# Mutating an antibody Fv against a lactococcin 972 family bacteriocin

The target was a lactococcin 972 family bacteriocin from Cellulomonadaceae, possibly a single domain of it.

Target sequence: MVWGAAGAANATITSPGGGTWDSGASAKLVWSDYHHPSKTHRSSVVGEIYYTSDWTAPGLWSYAATYAKLSGNKAYWDVK

Starting heavy and light chains, each numbered sequentially: VH: EVKLVESGGGLVKPGGSLKLSCAASGFTFSNYGLSWVRQTADKRLEWVASIFPQNLLDYSGSVKGRFTISRDIARNILYLQMSSLRSEDTAMYYCARSTIHKFELSHWGQGTLVTVSS VL: DVVVTQTPLSLPVSLGDQASISCRSSEVVVTENGNIFLEWYLQKPGQSPKLLIYKASNRAPGVPDRFSGSGSGTDFTLKISRVEAEDLGVYYCFDGVSVEWKFGGGTKLEIK

Predicted structure:
């Protein structure tokens, strides 16, 4: 199991864990969208609440979002 | 092919109500952001409301408390229930689809005209 | 209140000219994680708006490479290296970072 997290300083799309990770926050939402071509994966966020997506099959995007806080929003990816 | 078709516009008096619909095809509603954007006669564009997966939603300050965005996922229809209409709500109302959690409106309908006049 | 100002309001050009359109936001257009949610849209005569540029500098699918976006902070620019007839219309920038999402007032690109 491999996972990672990003806070306020992360800039846009990255490729952690061998996948593609689109994460961020606006004044409205915090999100974590993750795709892995060959491994089961999921996404999580911390904003006003903590939310974790279902485990998602390879080749599909996992999506997680919630309403953003003023600060301390976090995004996570997780690979089985 | 992604397709968005707005309907329900018309002439309404100040203080009245109107419900707009946007019928969508060519994609699965639950995985996309959906927005209403309006264009006034002077060609200015104004974001009105958006709904995202997990029923995350927000409204512009000018319509908050008066308008309600909603959707019927089974039928692929986006709605905008408008109440307490004012003359400044007169505009062409567009339905648009974005990527999941961002505005990025890649697909737009043709618009439906709402005129609020006595 | 967020104010998004575009200049010029009207930009007359000859075909083949370079065109440059400015967008300024009253707030810094950067999220806490460094993302720039500044977009450009084109509305051709008789059509709905279409996305041209997202995240300040990325071209949407199918947008020709003669379009380029740039900028940071509060100041952003859309450039068209060689204007073609199909490029005529009204250009709008959009500030997607602030508490209130706002479009700029528009810039009409038209033939001299």
């Amino acid at each position: 199991m491999v996972w990672g997290a990003a806070g306020a300083a992360n800039a846009t799309i990255t490729s952690p864990g061998g996948g593609t990770w689109d994460s961020g926050a606006s004044a409205k939402l915090v999100w974590s969208d993750y795709h892995h071509p060959s491994k089961t994966h999921r996404s999580s966020v911390v904003g006003e609440i903590y939310y974790t997506s279902d485990w998602t099959a390879p080749g599909l995007w996992s999506y997680a979002a919630t309403y953003a806080k003023l600060s301390g929003n976090k995004a996570y990816w997780d690979v089985k | 092919e992604v397709k968005l078709v707005e309907s329900g516009g018309g002439l309404v008096k100040p203080g009245g109500s109107l419900k707009l619909s946007c019928a969508a095809s060519g994609f699965t509603f639950s995985n996309y952001g959906l927005s209403w954007v309006r264009q006034t006669a002077d060609k200015r564009l104004e974001w009105v409301a958006s709904i995202f997966p997990q029923n995350l939603l927000d409204y512009s300050g000018s319509v908050k408390g008066r308008f309600t965005i909603s959707r019927d996922i089974a039928r692929n229809i986006l709605y905008l229930q408008m109440s307490s209409l004012r003359s400044e709500d007169t505009a062409m109302y567009y339905c648009a689809r974005s990527t999941i959690h961002k505005f990025e409106l890649s697909h737009w309908g043709q618009g439906t005209l709402v005129t609020v006049s006595s | 209140d967020v104010v998004v100002t575009q200049t010029p309001l009207s930009l007359p050009v000859s075909l083949g000219d370079q065109a440059s359109i400015s967008c300024r936001s009253s707030e810094v257009v950067v999220t806490e994680n460094g993302n720039i949610f500044l977009e450009w849209y084109l509305q051709k005569p008789g059509q709905s708006p279409k996305l041209l540029i997202y995240k300040a500098s990325n071209r949407a699918p199918g947008v020709p490479d003669r379009f380029s976006g740039s900028g940071s902070g509060t100041d952003f620019t859309l450039k068209i290296s060689r204007v073609e007839a199909e490029d005529l219309g009204v250009y709008y920038c959009f500030d997607g970072v602030s508490v209130e999402w706002k479009f700029g007032g528009g810039t009409k690109l038209e033939i001299k």

Nothing was measured in the laboratory; every structure and outcome was a computed prediction.

## Step 1. Heavy I100G/H101Q, light F37L/V97A

Heavy Ile100 had packed against target Tyr63, and heavy His101 had hydrogen-bonded to target Asp33. Light Phe37 had rested on target Trp31, and light Val97 had grazed target Ala27. The mutations were predicted to destabilize binding, so the starting design remained the incumbent. Glycine left little against Tyr63 and glutamine lacked the Asp33 bond, losses that perhaps outweighed a new backbone bond from light Ala97 to Ala27.

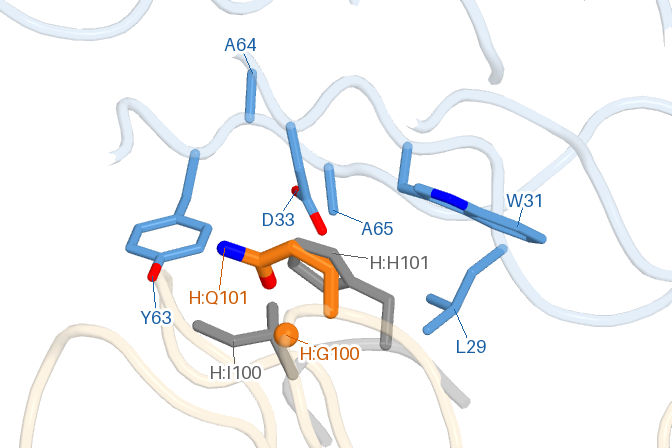
Heavy I100G/H101Q near target Trp31, Asp33 and Tyr63, with old side chains gray, new ones orange and target residues blue. Dashes in these pictures mark polar contacts in a single prediction; a bond that most other predictions lack is treated as absent in the text.

## Step 2. Heavy N31D, light V97Q

Heavy Asn31 had made no lasting contact, and light Val97 had only brushed target Ala27. For predicted binding, the pair was beneficial and became the incumbent. Aspartate just reached target Tyr63, glutamine still brushed Ala27, and light Thr31 loosened its hold. These contacts did not explain the gain.

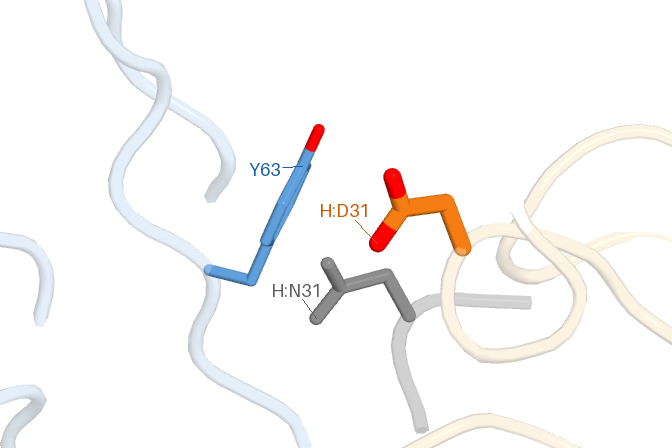
Heavy N31D beside target Tyr63.

## Step 3. Heavy F52E, light F37H

Heavy Phe52 had lain against target Leu29, and light Phe37 against target Ala25, Ser26 and Trp31. Predicted affinity worsened greatly, and the pair was discarded. No reliable pose emerged; placing charged or polar groups against largely nonpolar surfaces was a plausible cause.

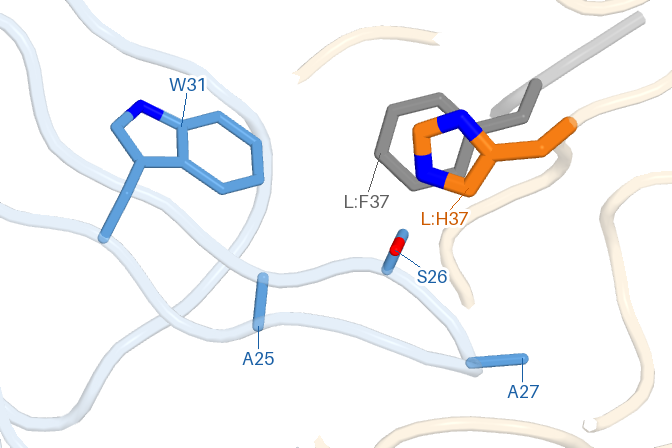
Light F37H near target Ala25, Ser26 and Trp31.

## Step 4. Light T31Q/K55M/Q97F

Light Lys55 had hydrogen-bonded to the backbone of target Ala11, while light Thr31 and Gln97 had skimmed the target's Ala25–Ala27 stretch. Modelled binding was weaker than the incumbent's. Methionine, unable to donate that bond, lost contact, and light Asn35 lost its bond to Ala25. The other replacements stayed peripheral and apparently offered no compensation.

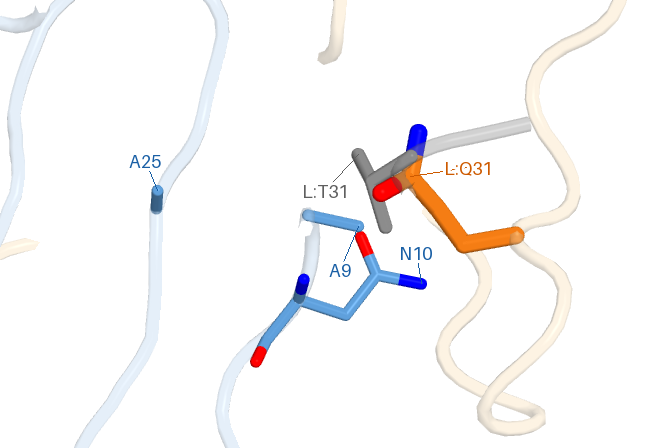
Light T31Q near target Asn10 and Ala25, with the old binder laid onto the new pose.

## Step 5. Heavy F52I, light E32Y

Heavy Phe52 had covered target Leu29, and light Glu32 had hydrogen-bonded to the backbone of target Ala6. The computed verdict was destabilizing, and neither mutation was kept. The binder shifted, with tyrosine settling on target Ala9 and Asn10. Isoleucine scarcely reached Leu29, and heavy Leu56 left both Leu29 and target Tyr67, suggesting that weakened hydrophobic packing contributed.

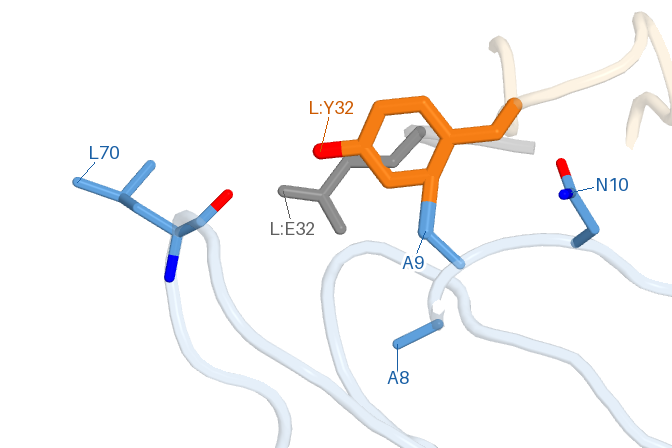
Light E32Y near target Ala9, Asn10 and Leu70, with the old binder laid onto the new pose.

## Step 6. Heavy I100R/H101T/K102R

Heavy Ile100 had contacted target Tyr63, heavy His101 had bonded to target Asp33, and heavy Lys102 had formed a salt bridge with target Asp22. The triple mutation was predicted to benefit binding and was carried forward. Arg100 kept the Tyr63 contact, Thr101 packed on target Leu29 and Trp31, and Arg102 lay against Trp31. Arginine's flat, cationic tip may have suited this aromatic, acidic surface, although both earlier polar bonds disappeared and no single mutation could be credited.

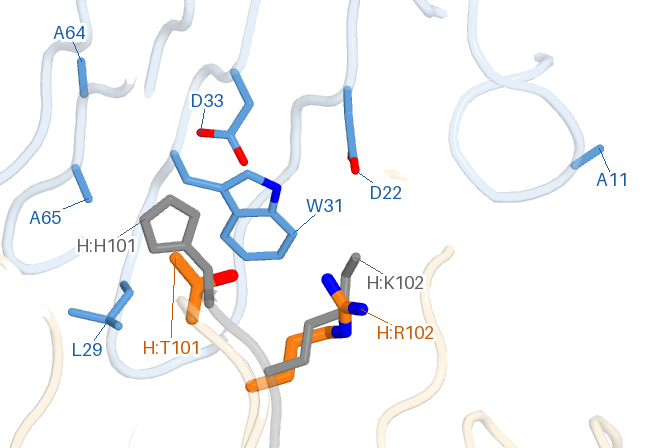
Heavy H101T/K102R near target Asp22, Leu29, Trp31 and Asp33.

## Step 7. Heavy L57N/T101D, light S98D

Heavy Leu57 had bonded through its backbone to target Tyr67, heavy Thr101 had packed on target Leu29 and Trp31, and light Ser98 had grazed target Ala27. Expected affinity fell sharply, and the incumbent stood. The model found no dependable pose. Possibly, aspartate at heavy 101 was costly to bury so near target Asp33.

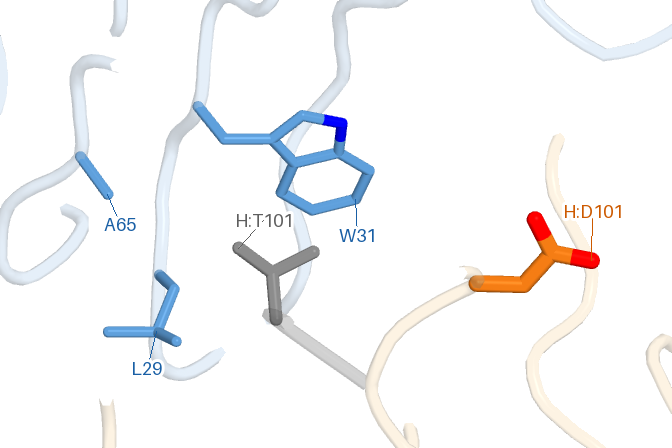
Heavy T101D near target Leu29, Trp31 and Ala65, with the variant laid onto the earlier design's pose.

## Step 8. Heavy N55S/L56D, light N33L/F37I

Heavy Leu56 had spanned target Leu29 and Ala65–Tyr67, with heavy Asn55 at the edge. Light Asn33 had touched target Ala9, and light Phe37 target Ala25, Ser26 and Trp31. Against the incumbent, predicted binding was far weaker. The pose moved, light Leu33 met target Gly24 and Ala25, and light Ile37 retained only Trp31. Heavy Asp56 abandoned most of leucine's packing, and the neighboring backbone bond to Tyr67 vanished, probably an important part of the cost.

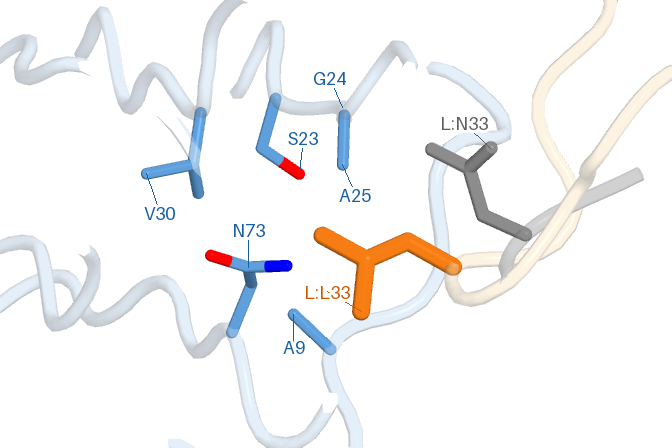
Light N33L near target Ala9, Gly24 and Ala25.

## Step 9. Heavy G33S/L57I

Heavy Gly33 had no persistent target contact, and heavy Leu57 had made the backbone bond to target Tyr67. The pair was computed to be destabilizing and was dropped. Isoleucine preserved the bond and serine stayed clear of the target, so the contacts left the decline unexplained.

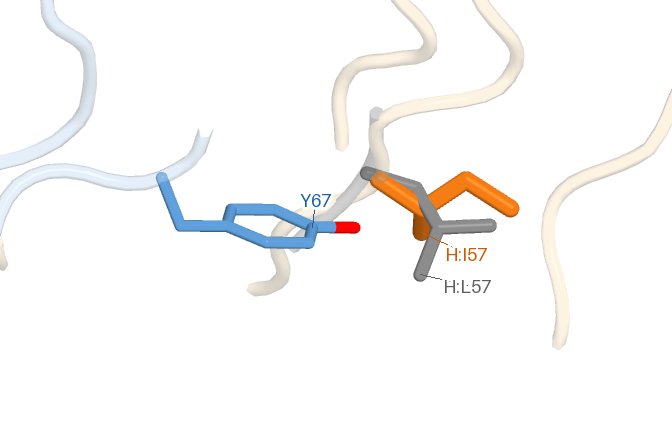
Heavy L57I beside target Tyr67.

## Step 10. Heavy D58Q/R102Q, light N35F

Heavy Asp58 had formed a salt bridge with target Lys28, heavy Arg102 had rested on target Trp31, and light Asn35 on target Asn10. For modelled binding, the set was very harmful and was rejected. In a shifted pose, phenylalanine met target Ala9, Gln58 touched Lys28 without a salt bridge, and Gln102 hardly reached Trp31. Removing two well-placed charges was a likely cause.

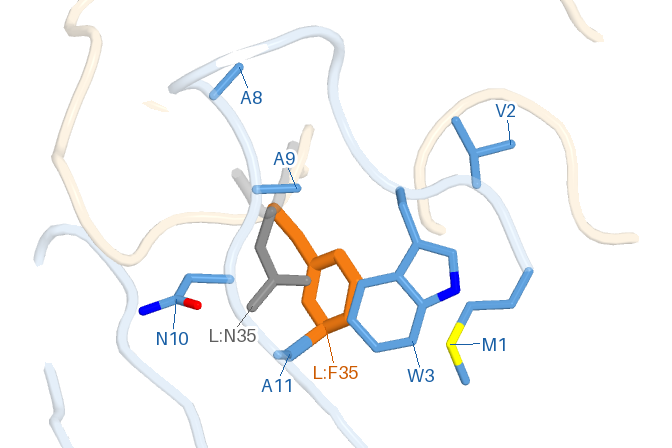
Light N35F near target Ala9 and Asn10.

## Step 11. Heavy L57Y, light N33I/Q97W

Heavy Leu57 had bonded to target Tyr67, light Asn33 had contacted target Ala9, and light Gln97 had skimmed target Ala27. Predicted affinity worsened markedly, leaving the incumbent in place. Tyrosine kept the backbone bond, tryptophan added no packing, and light Val99 slipped off Ala27. Light Ile33 lay against target Gly24 and Ala25, as leucine had, hinting that a hydrophobic residue here drew the loop into a poorer position.

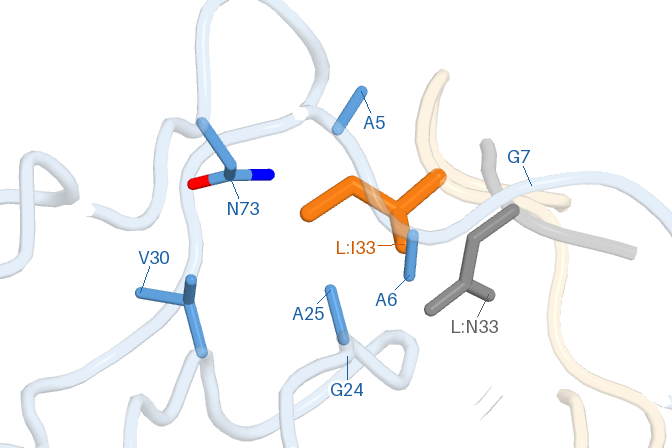
Light N33I near target Gly24, Ala25 and Asn73.

## Step 12. Heavy N55G, light S98N

Heavy Asn55 had only brushed target Tyr67, and light Ser98 target Ala27. Computed binding was roughly equivalent to that of the incumbent, which was retained. Glycine made no contact and asparagine remained marginal. Elsewhere, gains at target Tyr63 may have offset losses at target Lys28 and Leu29.

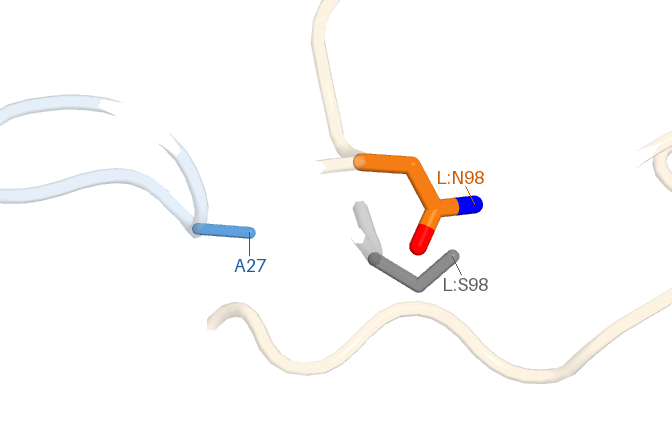
Light S98N beside target Ala27.

## Step 13. Heavy R100K, light N33L/G34N

Heavy Arg100 had packed on target Tyr63, light Asn33 on target Ala9, and light Gly34 had grazed target Asn10. The prediction was strongly destabilizing, and the set was discarded. Lysine moved to target Trp61, heavy Gln54 lost its bond to target Ala65, and light Asn34 made only glancing contacts. Light Leu33 again met target Gly24 and Ala25, strengthening the suspicion about this position without isolating it.

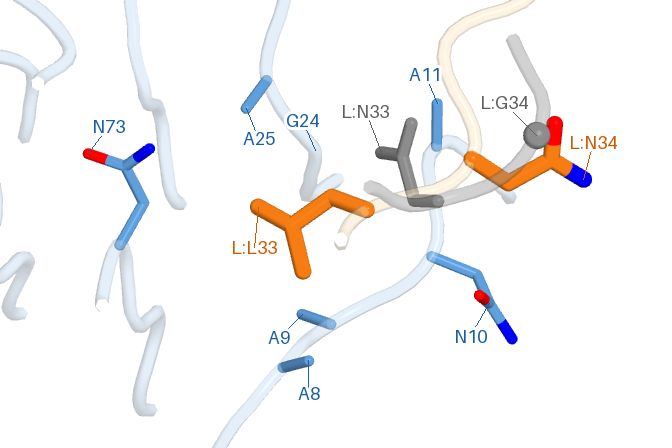
Light N33L/G34N near target Ala9, Asn10, Gly24 and Ala25.

## Step 14. Heavy Q54N/L57I, light N35Q/F37L

Heavy Gln54 had touched target Tyr51 and bonded to the backbone of target Ala65, while heavy Leu57 had bonded to target Tyr67. Light Asn35 had rested on target Asn10, and light Phe37 on target Ala25, Ser26 and Trp31. For predicted binding, the combination was beneficial and became the incumbent.

The pose shifted but kept both bonds. Heavy Asn54, Asp31 and Pro53 gathered on target Tyr63, and light Gln35 bonded to the backbone of target Ser23. These gains apparently outweighed reduced packing by light Leu37 and on target Leu29. L57I and F37L had each appeared in a losing set, a reminder that a group's outcome did not describe every member.

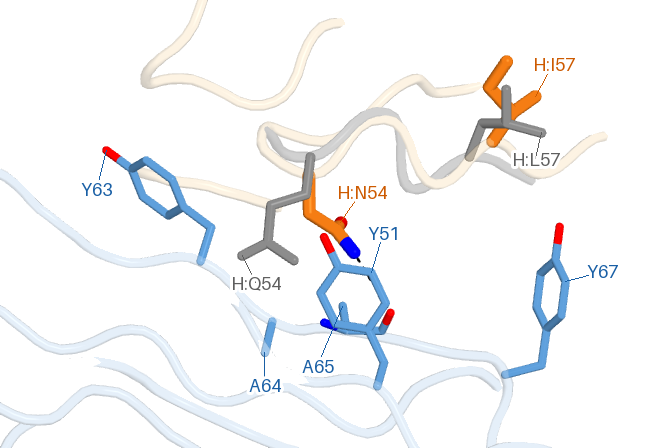
Heavy Q54N/L57I near target Tyr51, Tyr63, Ala65 and Tyr67, with the old binder laid onto the new pose.

## Step 15. Heavy N55G, light V29I/S98N

Heavy Asn55 and light Val29 had lacked stable contacts, and light Ser98 had skimmed target Ala27 and Lys28. Expected affinity was about maintained, and the incumbent stayed. Isoleucine just reached target Ala27 and Leu70, while heavy CDR3 traded some contacts for others. As in step 12, these peripheral positions seemed tolerant.

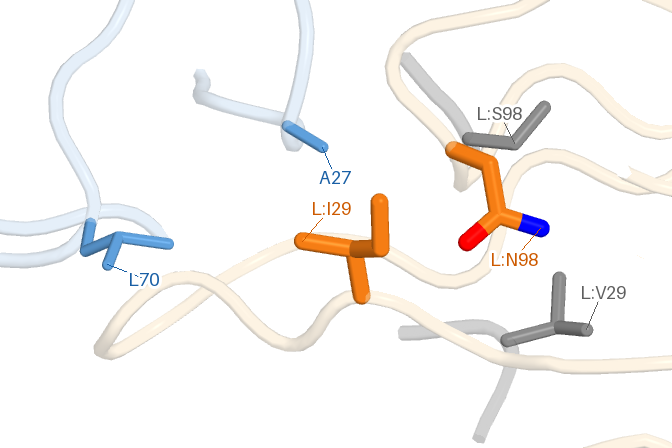
Light V29I/S98N near target Ala27 and Leu70.

## Step 16. Heavy R102I, light E32Y

Heavy Arg102 had packed on target Trp31 and formed a salt bridge with target Asp33. Light Glu32 had hydrogen-bonded to target Ala25 and Asn73. Modelled binding was far weaker than the incumbent's, and the pair was rejected. Isoleucine still touched Trp31, and tyrosine packed on target Trp3, Ala25 and Ser26, but the polar bonds were gone. Packing alone apparently could not replace them.

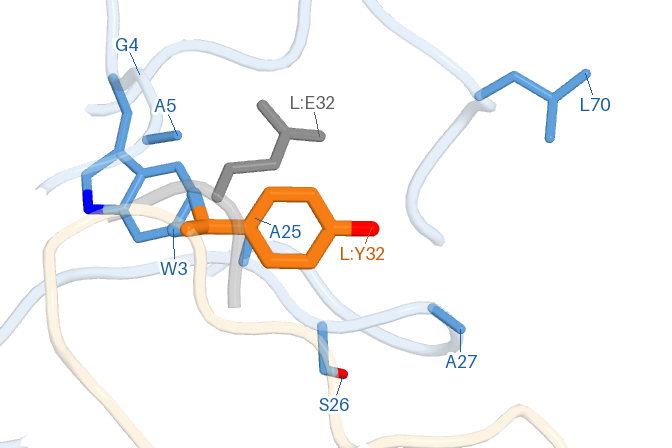
Light E32Y near target Trp3, Ala25 and Ser26.

## What the target wanted

The best design came from step 14 and carried heavy N31D/Q54N/L57I/I100R/H101T/K102R and light N35Q/F37L/V97Q. It had a confidently modelled interface and was predicted to bind far better than the start.

Final sequences: VH: EVKLVESGGGLVKPGGSLKLSCAASGFTFSDYGLSWVRQTADKRLEWVASIFPNNLIDYSGSVKGRFTISRDIARNILYLQMSSLRSEDTAMYYCARSTRTRFELSHWGQGTLVTVSS VL: DVVVTQTPLSLPVSLGDQASISCRSSEVVVTENGQILLEWYLQKPGQSPKLLIYKASNRAPGVPDRFSGSGSGTDFTLKISRVEAEDLGVYYCFDGQSVEWKFGGGTKLEIK

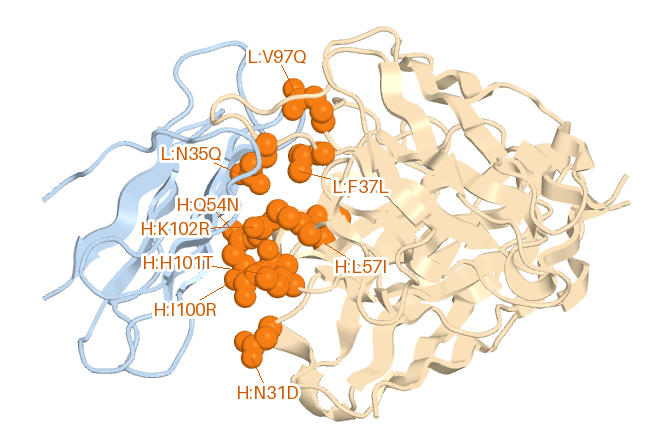
The final complex, with the target pale blue, the binder pale orange and side chains that differ from the start as orange spheres.

The predictions favored hydrophobic side chains at the center: heavy Phe52 on target Leu29, heavy Leu56 along target Ala65–Tyr67, and light Trp101 on target Lys28 and Leu29. Charges were complementary, with heavy Asp58 paired to target Lys28, and heavy Arg100 and Arg102 to target Asp22 and Asp33 beside the target's Trp61 and Trp31. Compact polar residues at heavy 31, 54 and 101 surrounded target Tyr63. Light Glu32, Asn33 and Gln35 supplied hydrogen bonds to target Ser23, Ala25 and Asn73, while heavy 57 and light 97 and 99 bonded through their backbones.

Although no mutation was tested alone, the predictions argued against acidic residues at heavy 52, 56 and 101, uncharged residues at heavy 58 and 102, tyrosine at light 32 and hydrophobic residues at light 33. Heavy 55 and light 29 and 98 appeared to leave room for variation.